# Shaping a nanobody against an archaeal winged-helix protein

The starting design is a 119-residue nanobody that lays its three binding loops (CDRs) and part of its framework across the target, an ArnR1-like winged helix-turn-helix domain-containing protein from a Candidatus Woesearchaeota archaeon. All structures and outcomes here come from computation, with nothing measured in an assay.

Target sequence: MKEAFKATILEFLLKKNCIGGAHTPLDRVKSCIELHSKQDKKEFEQALDELVKENWVISASKRTGKGTDTHLSLNPRTLNQISEYLRTH

Starting nanobody: QVQLVESGGGLVQAGGSLRLSCGASGTMEDIDNMGWYRQASGKQRELVASIFFLSIPLYADSVKGRFTISRDNAKNTVYLQMNSLKPEDTAVYYCKAVDDTTEDVDRYWGQGTQVTVSS

Computed backbone of the complex, before any changes:
């Protein structure tokens, strides 16, 4: 299940062209995937943590007018590894 | 806007199979997530299976190994192959599509199709 969430996050960011300085709110990603159970939410967070630790996904806190929001983008230096991962998963 | 058209529901004996189809129509270019939910009488609607674009599908634990979701992106159509059906699978099955636009995340539901599994 965690590997399915890793693939889904990567595919979302690729499909939406969120690479490098082009990023999207984490809440937007969660809304599109539609996590329902506490277990799925936990596995999603673990998958995201792995992608950030592997330096495939850039996670940054952005100050908005209403608070702080997490944004995600793909690391352009790792696109080949990401593409290979998606081919096998 | 998007309209979802479901088909394939019906009455089947336990152990049998059904294949549900859901086609999306309208002005959508890409639908991000498509899936199937079900609602048994007196229960809350629950996820059965979903598939984001070309990613590995997500399944509820109760249907893993018995149900298979697949997607034809060229037709904006999602399928649910239901094998080894049990009476507990009896429910109204709803198709859902999620479209992430530049402004918002739009969600669309089908009308539902009844699946009844008799023992």
């Amino acid at each position: 299940m965690k590997e399915a969430f890793k693939a889904t996050i990567l595919e979302f960011l690729l499909k939406k062209n969120c690479i490098g300085g082009a990023h999207t709110p984490l809440d937007r990603v969660k809304s599109c995937i539609e996590l329902h159970s506490k277990q799925d939410k936990k596995e999603f967070e673990q998958a995201l943590d792995e992608l950030v630790k592997e330096n495939w996904v850039i996670s940054a806190s952005k100050r908005t007018g209403k608070g702080t929001d997490t944004h995600l983008s793909l690391n352009p230096r790792t696109l080949n590894q990401i593409s290979e991962y998606l081919r096998t998963h | 806007q998007v309209q979802l058209v479901e088909s394939g529901g019906g009455l089947v004996q336990a152990g049998g199979s059904l294949r549900l189809s859901c086609g999306a129509s309208g002005t959508m270019e890409d639908i991000d997530n498509m899936g199937w939910y079900r609602q048994a009488s007196g229960k809350q609607r629950e996820l059965v299976a979903s598939i984001f674009f070309l990613s590995i599908p997500l399944y509820a634990d109760s249907v893993k190994g018995r149900f298979t979701i697949s997607r034809d992106n060229a037709k904006n159509t999602v399928y649910l192959q239901m094998n080894s059906l049990k009476p507990e699978d009896t429910a109204v099955y709803y198709c859902k599509a999620v479209d992430d636009t530049t402004e918002d995340v739009d969600r669309y539901w089908g009308q539902g199709t009844q699946v009844t599994v008799s023992s």

Numbering runs sequentially along each chain, without an antibody scheme. CDR2 lies along the target's first helix, around Thr8, Glu11 and Phe12. Acidic residues in CDR1 and CDR3 meet target Lys15, Lys16 and Arg28, while binder Tyr37, Leu47, Lys96 and Arg107 engage the target loop bearing Glu34 and His36.

Every mutation is in the binder. Each mutant is built on and compared with the baseline, the best design so far.

## Mutant 1

Phe53→Tyr + Ser55→Thr is predicted to leave the binder about as able to bind, so the baseline stands. In CDR2, Tyr53 rests against target Glu11 and Lys15 as phenylalanine does. Thr55 packs on Glu11, which serine only grazes, but neither mutation adds a charged partner.

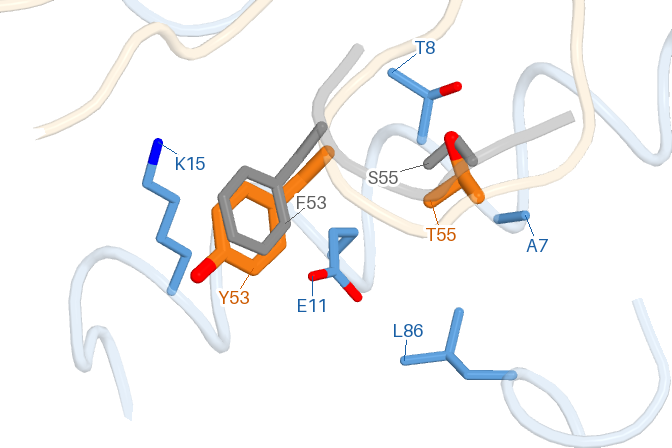
Phe53→Tyr + Ser55→Thr near target Glu11 and Lys15, with old side chains gray, new ones orange and target residues blue. The close-ups each come from a single predicted structure, whose polar contacts are dashed; a bond that most other predictions lack is treated as absent in the text.

## Mutant 2

Against the baseline, Ser55→Arg is predicted to bind better, and it is carried forward. Arginine forms a salt bridge with target Glu11 and a hydrogen bond to the backbone of target His89. Its length and positive charge probably reach partners that serine and threonine cannot.

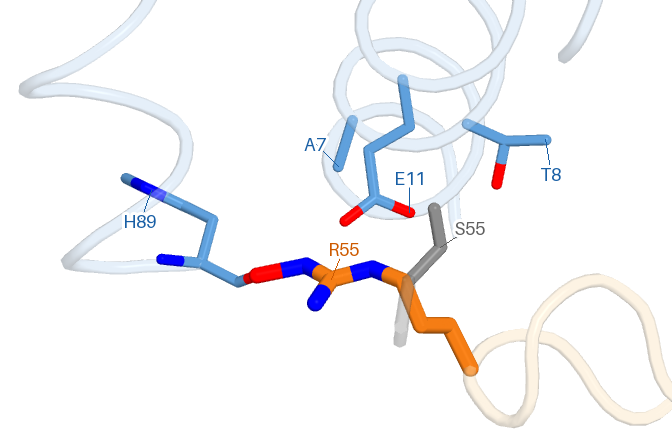
Ser55→Arg with target Ala7, Thr8, Glu11 and His89.

## Mutant 3

With Arg55→Ile + Leu58→Val, predicted binding falls sharply, and the pair is dropped. No reliable pose emerges. Isoleucine cannot keep the salt bridge to target Glu11, a plausible cost, though shortening the loosely engaged Leu58 may also matter.

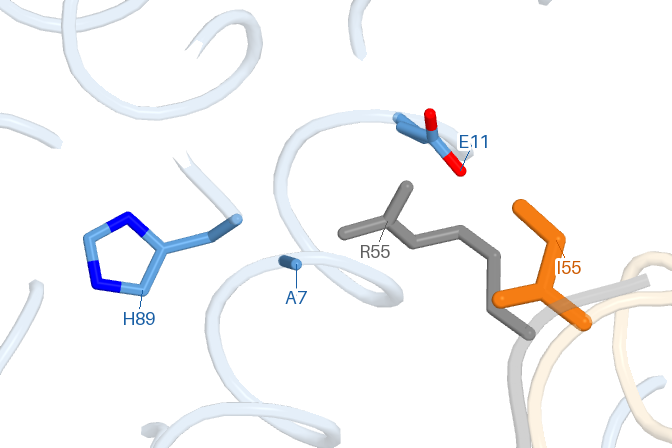
Arg55→Ile, overlaid on the earlier pose, near target Ala7, Glu11 and His89.

## Mutant 4

Ile56→Val + Leu58→Trp + Asp100→Trp + Asp104→Asn is expected to leave the binder far less able to bind, and is discarded. Its placement is too uncertain to read contacts. In the baseline, CDR3's Asp100 pairs with target Lys16 and Arg28, which tryptophan cannot do, but any of these mutations could contribute.

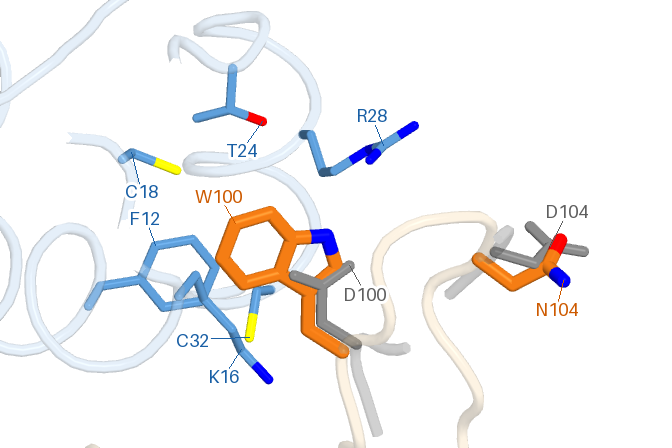
Asp100→Trp + Asp104→Asn near target Phe12, Lys16 and Arg28.

## Mutant 5

Phe52→Ser + Asp100→Tyr is predicted to be far worse than the baseline, which stays. Again no dependable pose appears. Serine gives up the bulk that covers target Thr8, Cys32 and Ile33, and tyrosine removes the charge at position 100.

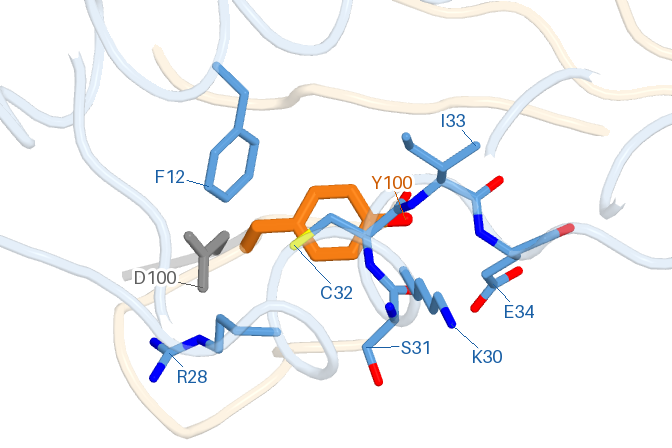
Asp100→Tyr, overlaid on the earlier pose, near target Phe12, Arg28 and Cys32.

## Mutant 6

With Asn33→Leu + Ile56→Leu + Leu58→Ile + Val98→Ile, predicted binding goes up, and all four are kept. Ile58 now packs against target Leu35 and Asp40, and Ile98 against target Glu34, where their predecessors make only glancing contact. Leu56 still covers target Ala4, Phe5 and Thr8. Closer packing may outweigh the loss of Asn33's hydrogen bonds to the target backbone.

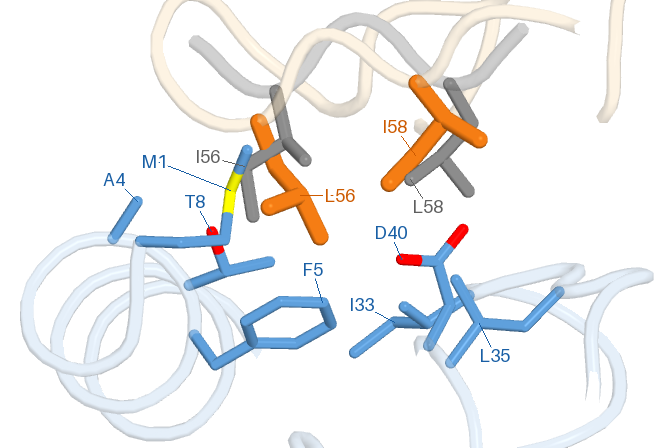
Ile56→Leu + Leu58→Ile near target Ala4, Phe5, Thr8, Leu35 and Asp40.

## Mutant 7

Asp32→Glu + Pro57→Arg is predicted to make the binder better able to bind, and becomes the baseline. In CDR1, the longer glutamate keeps the salt bridge to target Lys16 and adds packing on target Phe12 and Cys32. Neither residue at 57 holds a lasting contact, so Glu32 is the likelier contributor, though it is not tested alone.

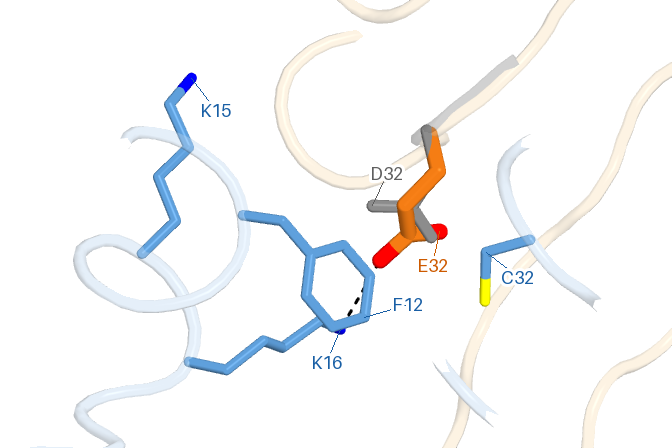
Asp32→Glu with target Phe12, Lys15, Lys16 and Cys32.

## Mutant 8

Compared with the baseline, Phe52→Ile + Phe53→Met is modelled as better, and both are retained. Ile52 narrows its packing to target Ile33, while Met53 adds target Thr8 to its contacts with Glu11, Phe12 and Lys15. Binder Glu32 also gains a salt bridge to Lys15. Replacing two rigid rings may let the loops settle more comfortably against the helix.

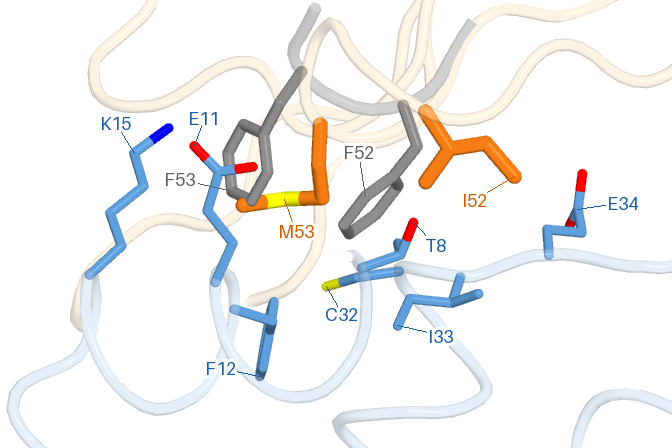
Phe52→Ile + Phe53→Met near target Thr8, Glu11, Phe12, Lys15 and Ile33.

## Mutant 9

With Thr102→Pro + Asp104→Gly, predicted binding stays about level, so the baseline is unchanged. The old CDR3 residues merely brush target Arg28, and the new ones make no steady contact. Binder Asp100 loses some contact with target Lys16 but keeps its salt bridges.

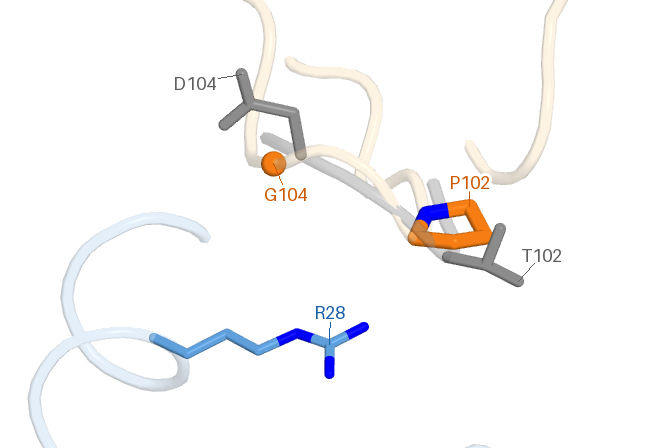
Thr102→Pro + Asp104→Gly near target Arg28.

## Mutant 10

Leu56→Phe + Asp100→Glu is expected to leave the binder much less able to bind, and is set aside. No trustworthy pose results. Glutamate preserves the charge, so either its extra length fits poorly by target Lys16 and Arg28, or phenylalanine crowds target Ala4, Phe5 and Thr8, or both.

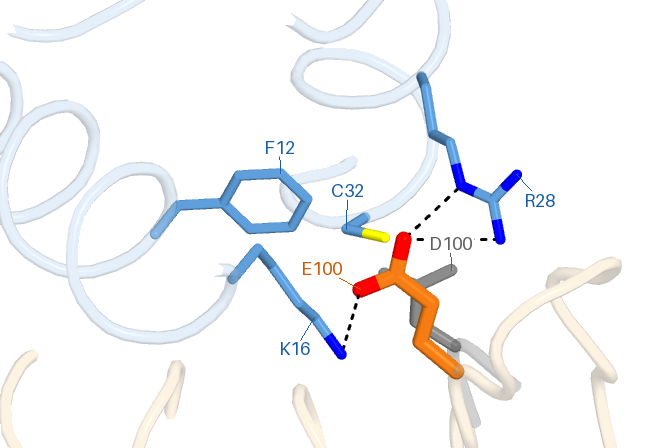
Asp100→Glu near target Phe12, Lys16, Arg28 and Cys32.

## Mutant 11

Asp99→Leu + Thr102→Pro + Asp104→Gly is predicted to be roughly equivalent to the baseline and is not adopted. Position 99 has no steady target partner as either residue, and positions 102 and 104 only skim target Arg28. Exchanging charge for hydrophobicity seems to matter little away from the contact surface.

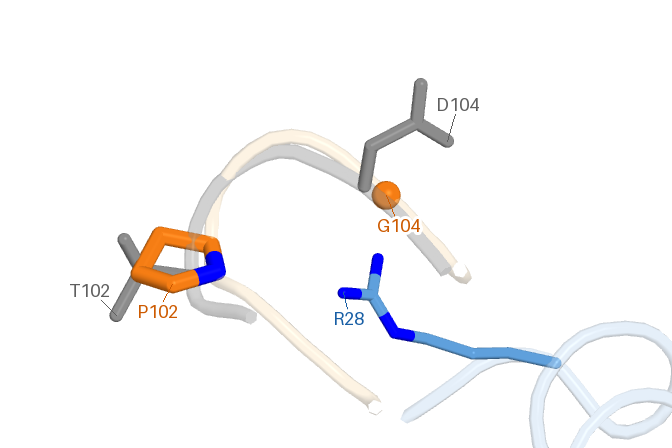
Thr102→Pro + Asp104→Gly beside target Arg28.

## Mutant 12

With Ile31→Phe + Thr102→Pro + Asp104→Gly, predicted binding rises, and all three enter the baseline. The CDR3 pair, still at the fringe of target Arg28, is neutral alone in mutant 9, which points to Phe31, at least in this combination.

Its own contacts do not explain the gain: Ile31 grazes target Lys15, and Phe31 holds nothing steadily. The effect may be indirect, since binder Ile52 gains packing on target Thr8 and binder Ile98 on target Cys32.

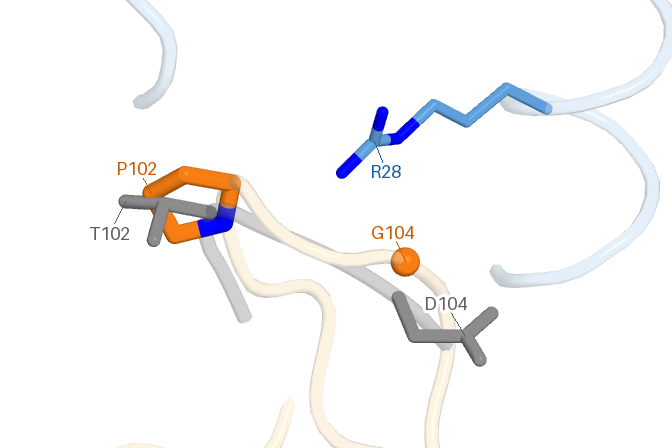
Thr102→Pro + Asp104→Gly with target Arg28.

## Mutant 13

Ile52→Val + Met53→Ile + Ile58→Lys is predicted to leave the binder far less able to bind, and is dropped. Val52 retains its partners, but the branched Ile53 loses target Thr8 and Lys15. Lys58 gains a salt bridge to target Asp40 while giving up target Leu35. The new charge pair apparently cannot offset the lost packing.

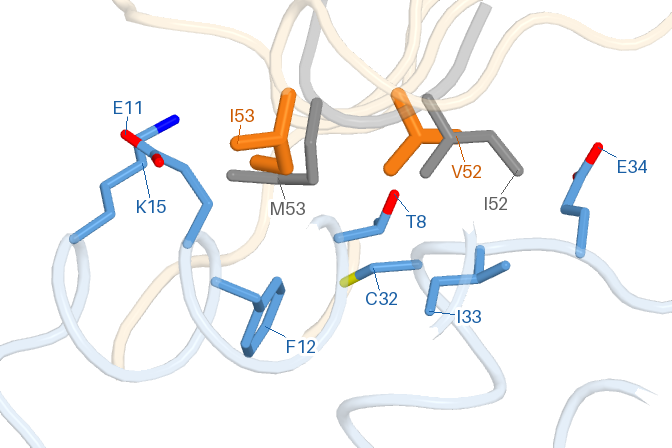
Ile52→Val + Met53→Ile near target Thr8, Glu11, Phe12, Lys15 and Ile33.

## Mutant 14

Against the baseline, Glu32→Asp + Ile52→Val is computed to be worse and is not kept. Asp32 still pairs with target Lys15 and Lys16 but no longer packs on target Phe12 and Cys32. As in mutant 7, reach appears to matter alongside charge. Val52 keeps target Thr8 and Ile33, though its smaller size could contribute.

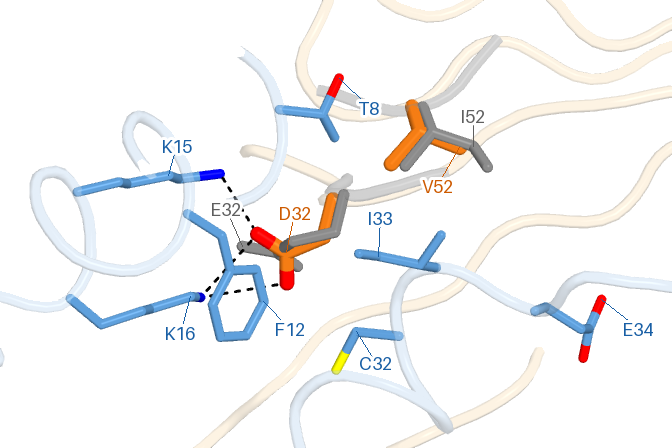
Glu32→Asp + Ile52→Val near target Phe12, Lys15, Lys16, Cys32 and Ile33.

## Mutant 15

With Leu56→Asn + Asp100→Gly, predicted binding drops steeply, and the baseline stands. Gly100 keeps only the backbone hydrogen bond to target Lys16, losing the salt bridges and packing. Polar Asn56 holds target Phe5 but releases Ala4 and Thr8. Both losses are plausible causes.

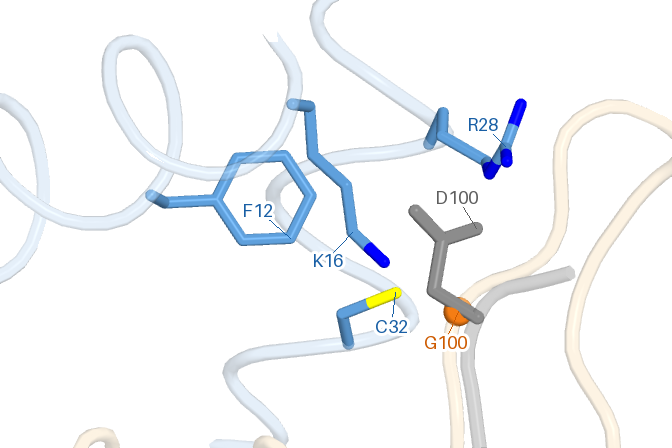
Asp100→Gly near target Phe12, Lys16, Arg28 and Cys32.

## Mutant 16

Arg57→Glu + Asp99→Leu is expected to leave the binder about as able to bind, and is not carried forward. Neither position engages the target steadily before or after, which probably explains why even a charge reversal is tolerated.

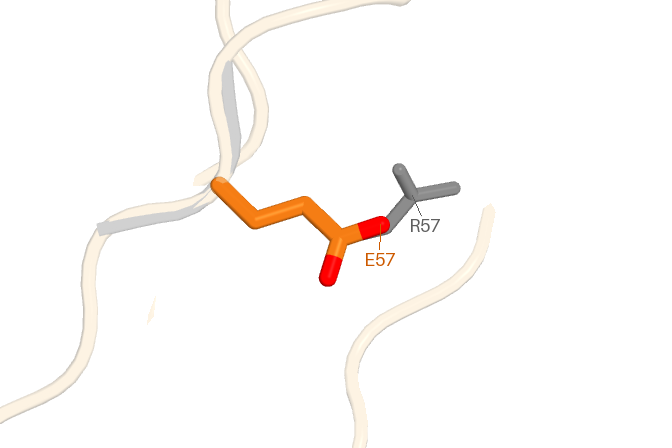
Arg57→Glu, with no target residue close enough to draw.

## Mutant 17

Leu54→Gly is predicted to be about equal to the baseline, which remains. Although it sits between binder Met53 and Arg55, position 54 has no lasting target contact as either residue, so its side chain seems dispensable.

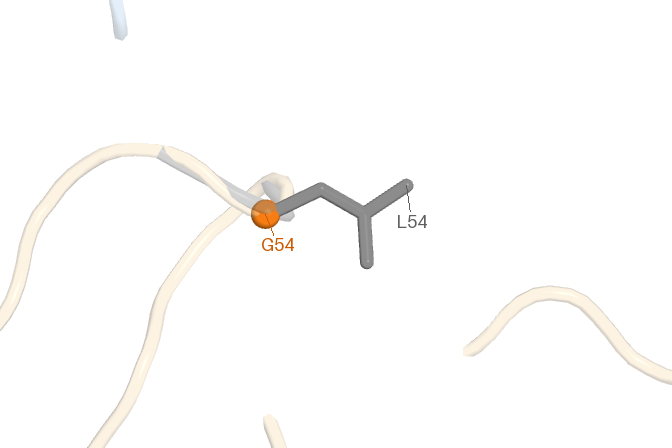
Leu54→Gly, with no target residue near enough to show.

## Mutant 18

With Leu56→Met + Asp100→Gln, predicted binding falls a long way, and the pair is discarded. Met56 keeps leucine's partners. Gln100 still packs in place and hydrogen-bonds to target Lys16, but forms no salt bridge with Lys16 or Arg28. Binder Thr101 also loses its backbone bond to Arg28. This suggests that charge matters at position 100, although Met56 may share the cost.

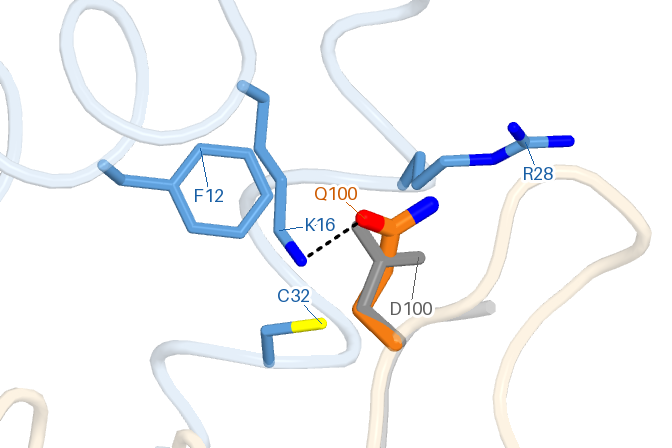
Asp100→Gln with target Phe12, Lys16, Arg28 and Cys32.

## Mutant 19

Arg55→Leu + Lys96→Arg + Pro102→Ala is predicted to leave the binder less able to bind, and is dropped. Leu55 loses the salt bridge to target Glu11 and the hydrogen bond to target His89, the likeliest cost given mutant 2. Arg96 keeps the pairing with target Glu34, but binder Arg107 loses its own. Position 102 stays peripheral.

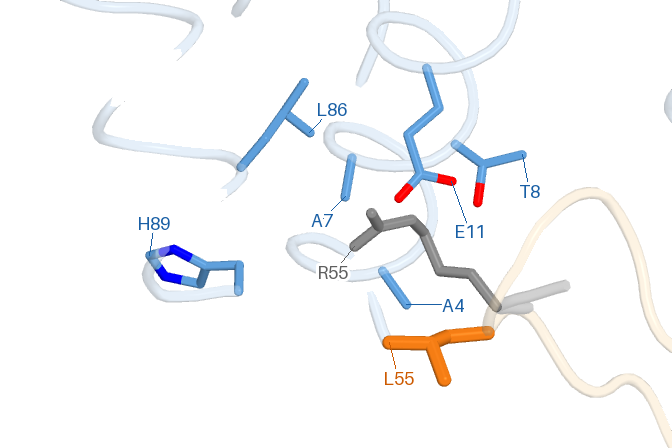
Arg55→Leu near target Ala7, Thr8, Glu11 and His89.

## What this target wants

The best design is mutant 12, which includes the mutations of mutants 2, 6, 7 and 8. It has a confidently modelled interface and is predicted to bind far better than the start.

Final sequence: QVQLVESGGGLVQAGGSLRLSCGASGTMEDFELMGWYRQASGKQRELVASIIMLRLRIYADSVKGRFTISRDNAKNTVYLQMNSLKPEDTAVYYCKAIDDTPEGVDRYWGQGTQVTVSS

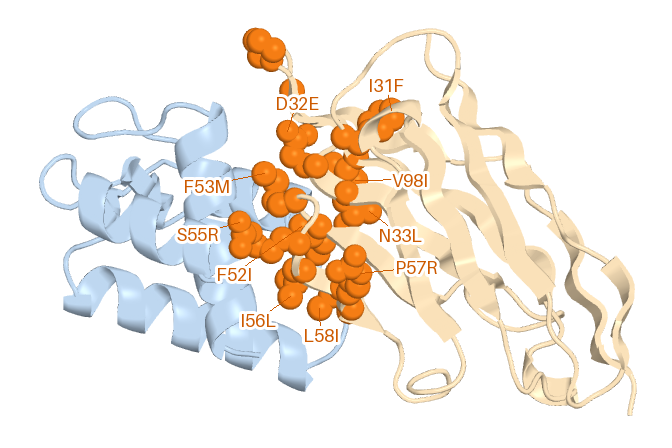
The final complex, with the target pale blue, the binder pale orange and side chains that differ from the start as orange spheres.

The predictions favor matched charges with the right reach: binder Arg55 for target Glu11, Glu32 for target Lys15 and Lys16, and Asp100 for target Lys16 and Arg28. Binder Lys96 and Arg107 pair with target Glu34, while framework Tyr37 and Leu47 cover target His36.

They also favor nonaromatic hydrophobic side chains in CDR2: Ile52, flexible Met53 and Leu56 along the target's first helix, and Ile58 against target Leu35. In CDR3, Ile98 and Val105 pack around target Cys32. Binder Phe31 seems to help indirectly, whereas positions 54, 57, 99, 102 and 104 tolerate the changes tried.

The predictions argue against hydrophobic replacements for Arg55, shortening Glu32, and trading CDR2 packing for polar groups. Above all, they favor leaving Asp100 alone: every mutant that replaces it, even with glutamate, is predicted to bind far worse, though each also carries other mutations.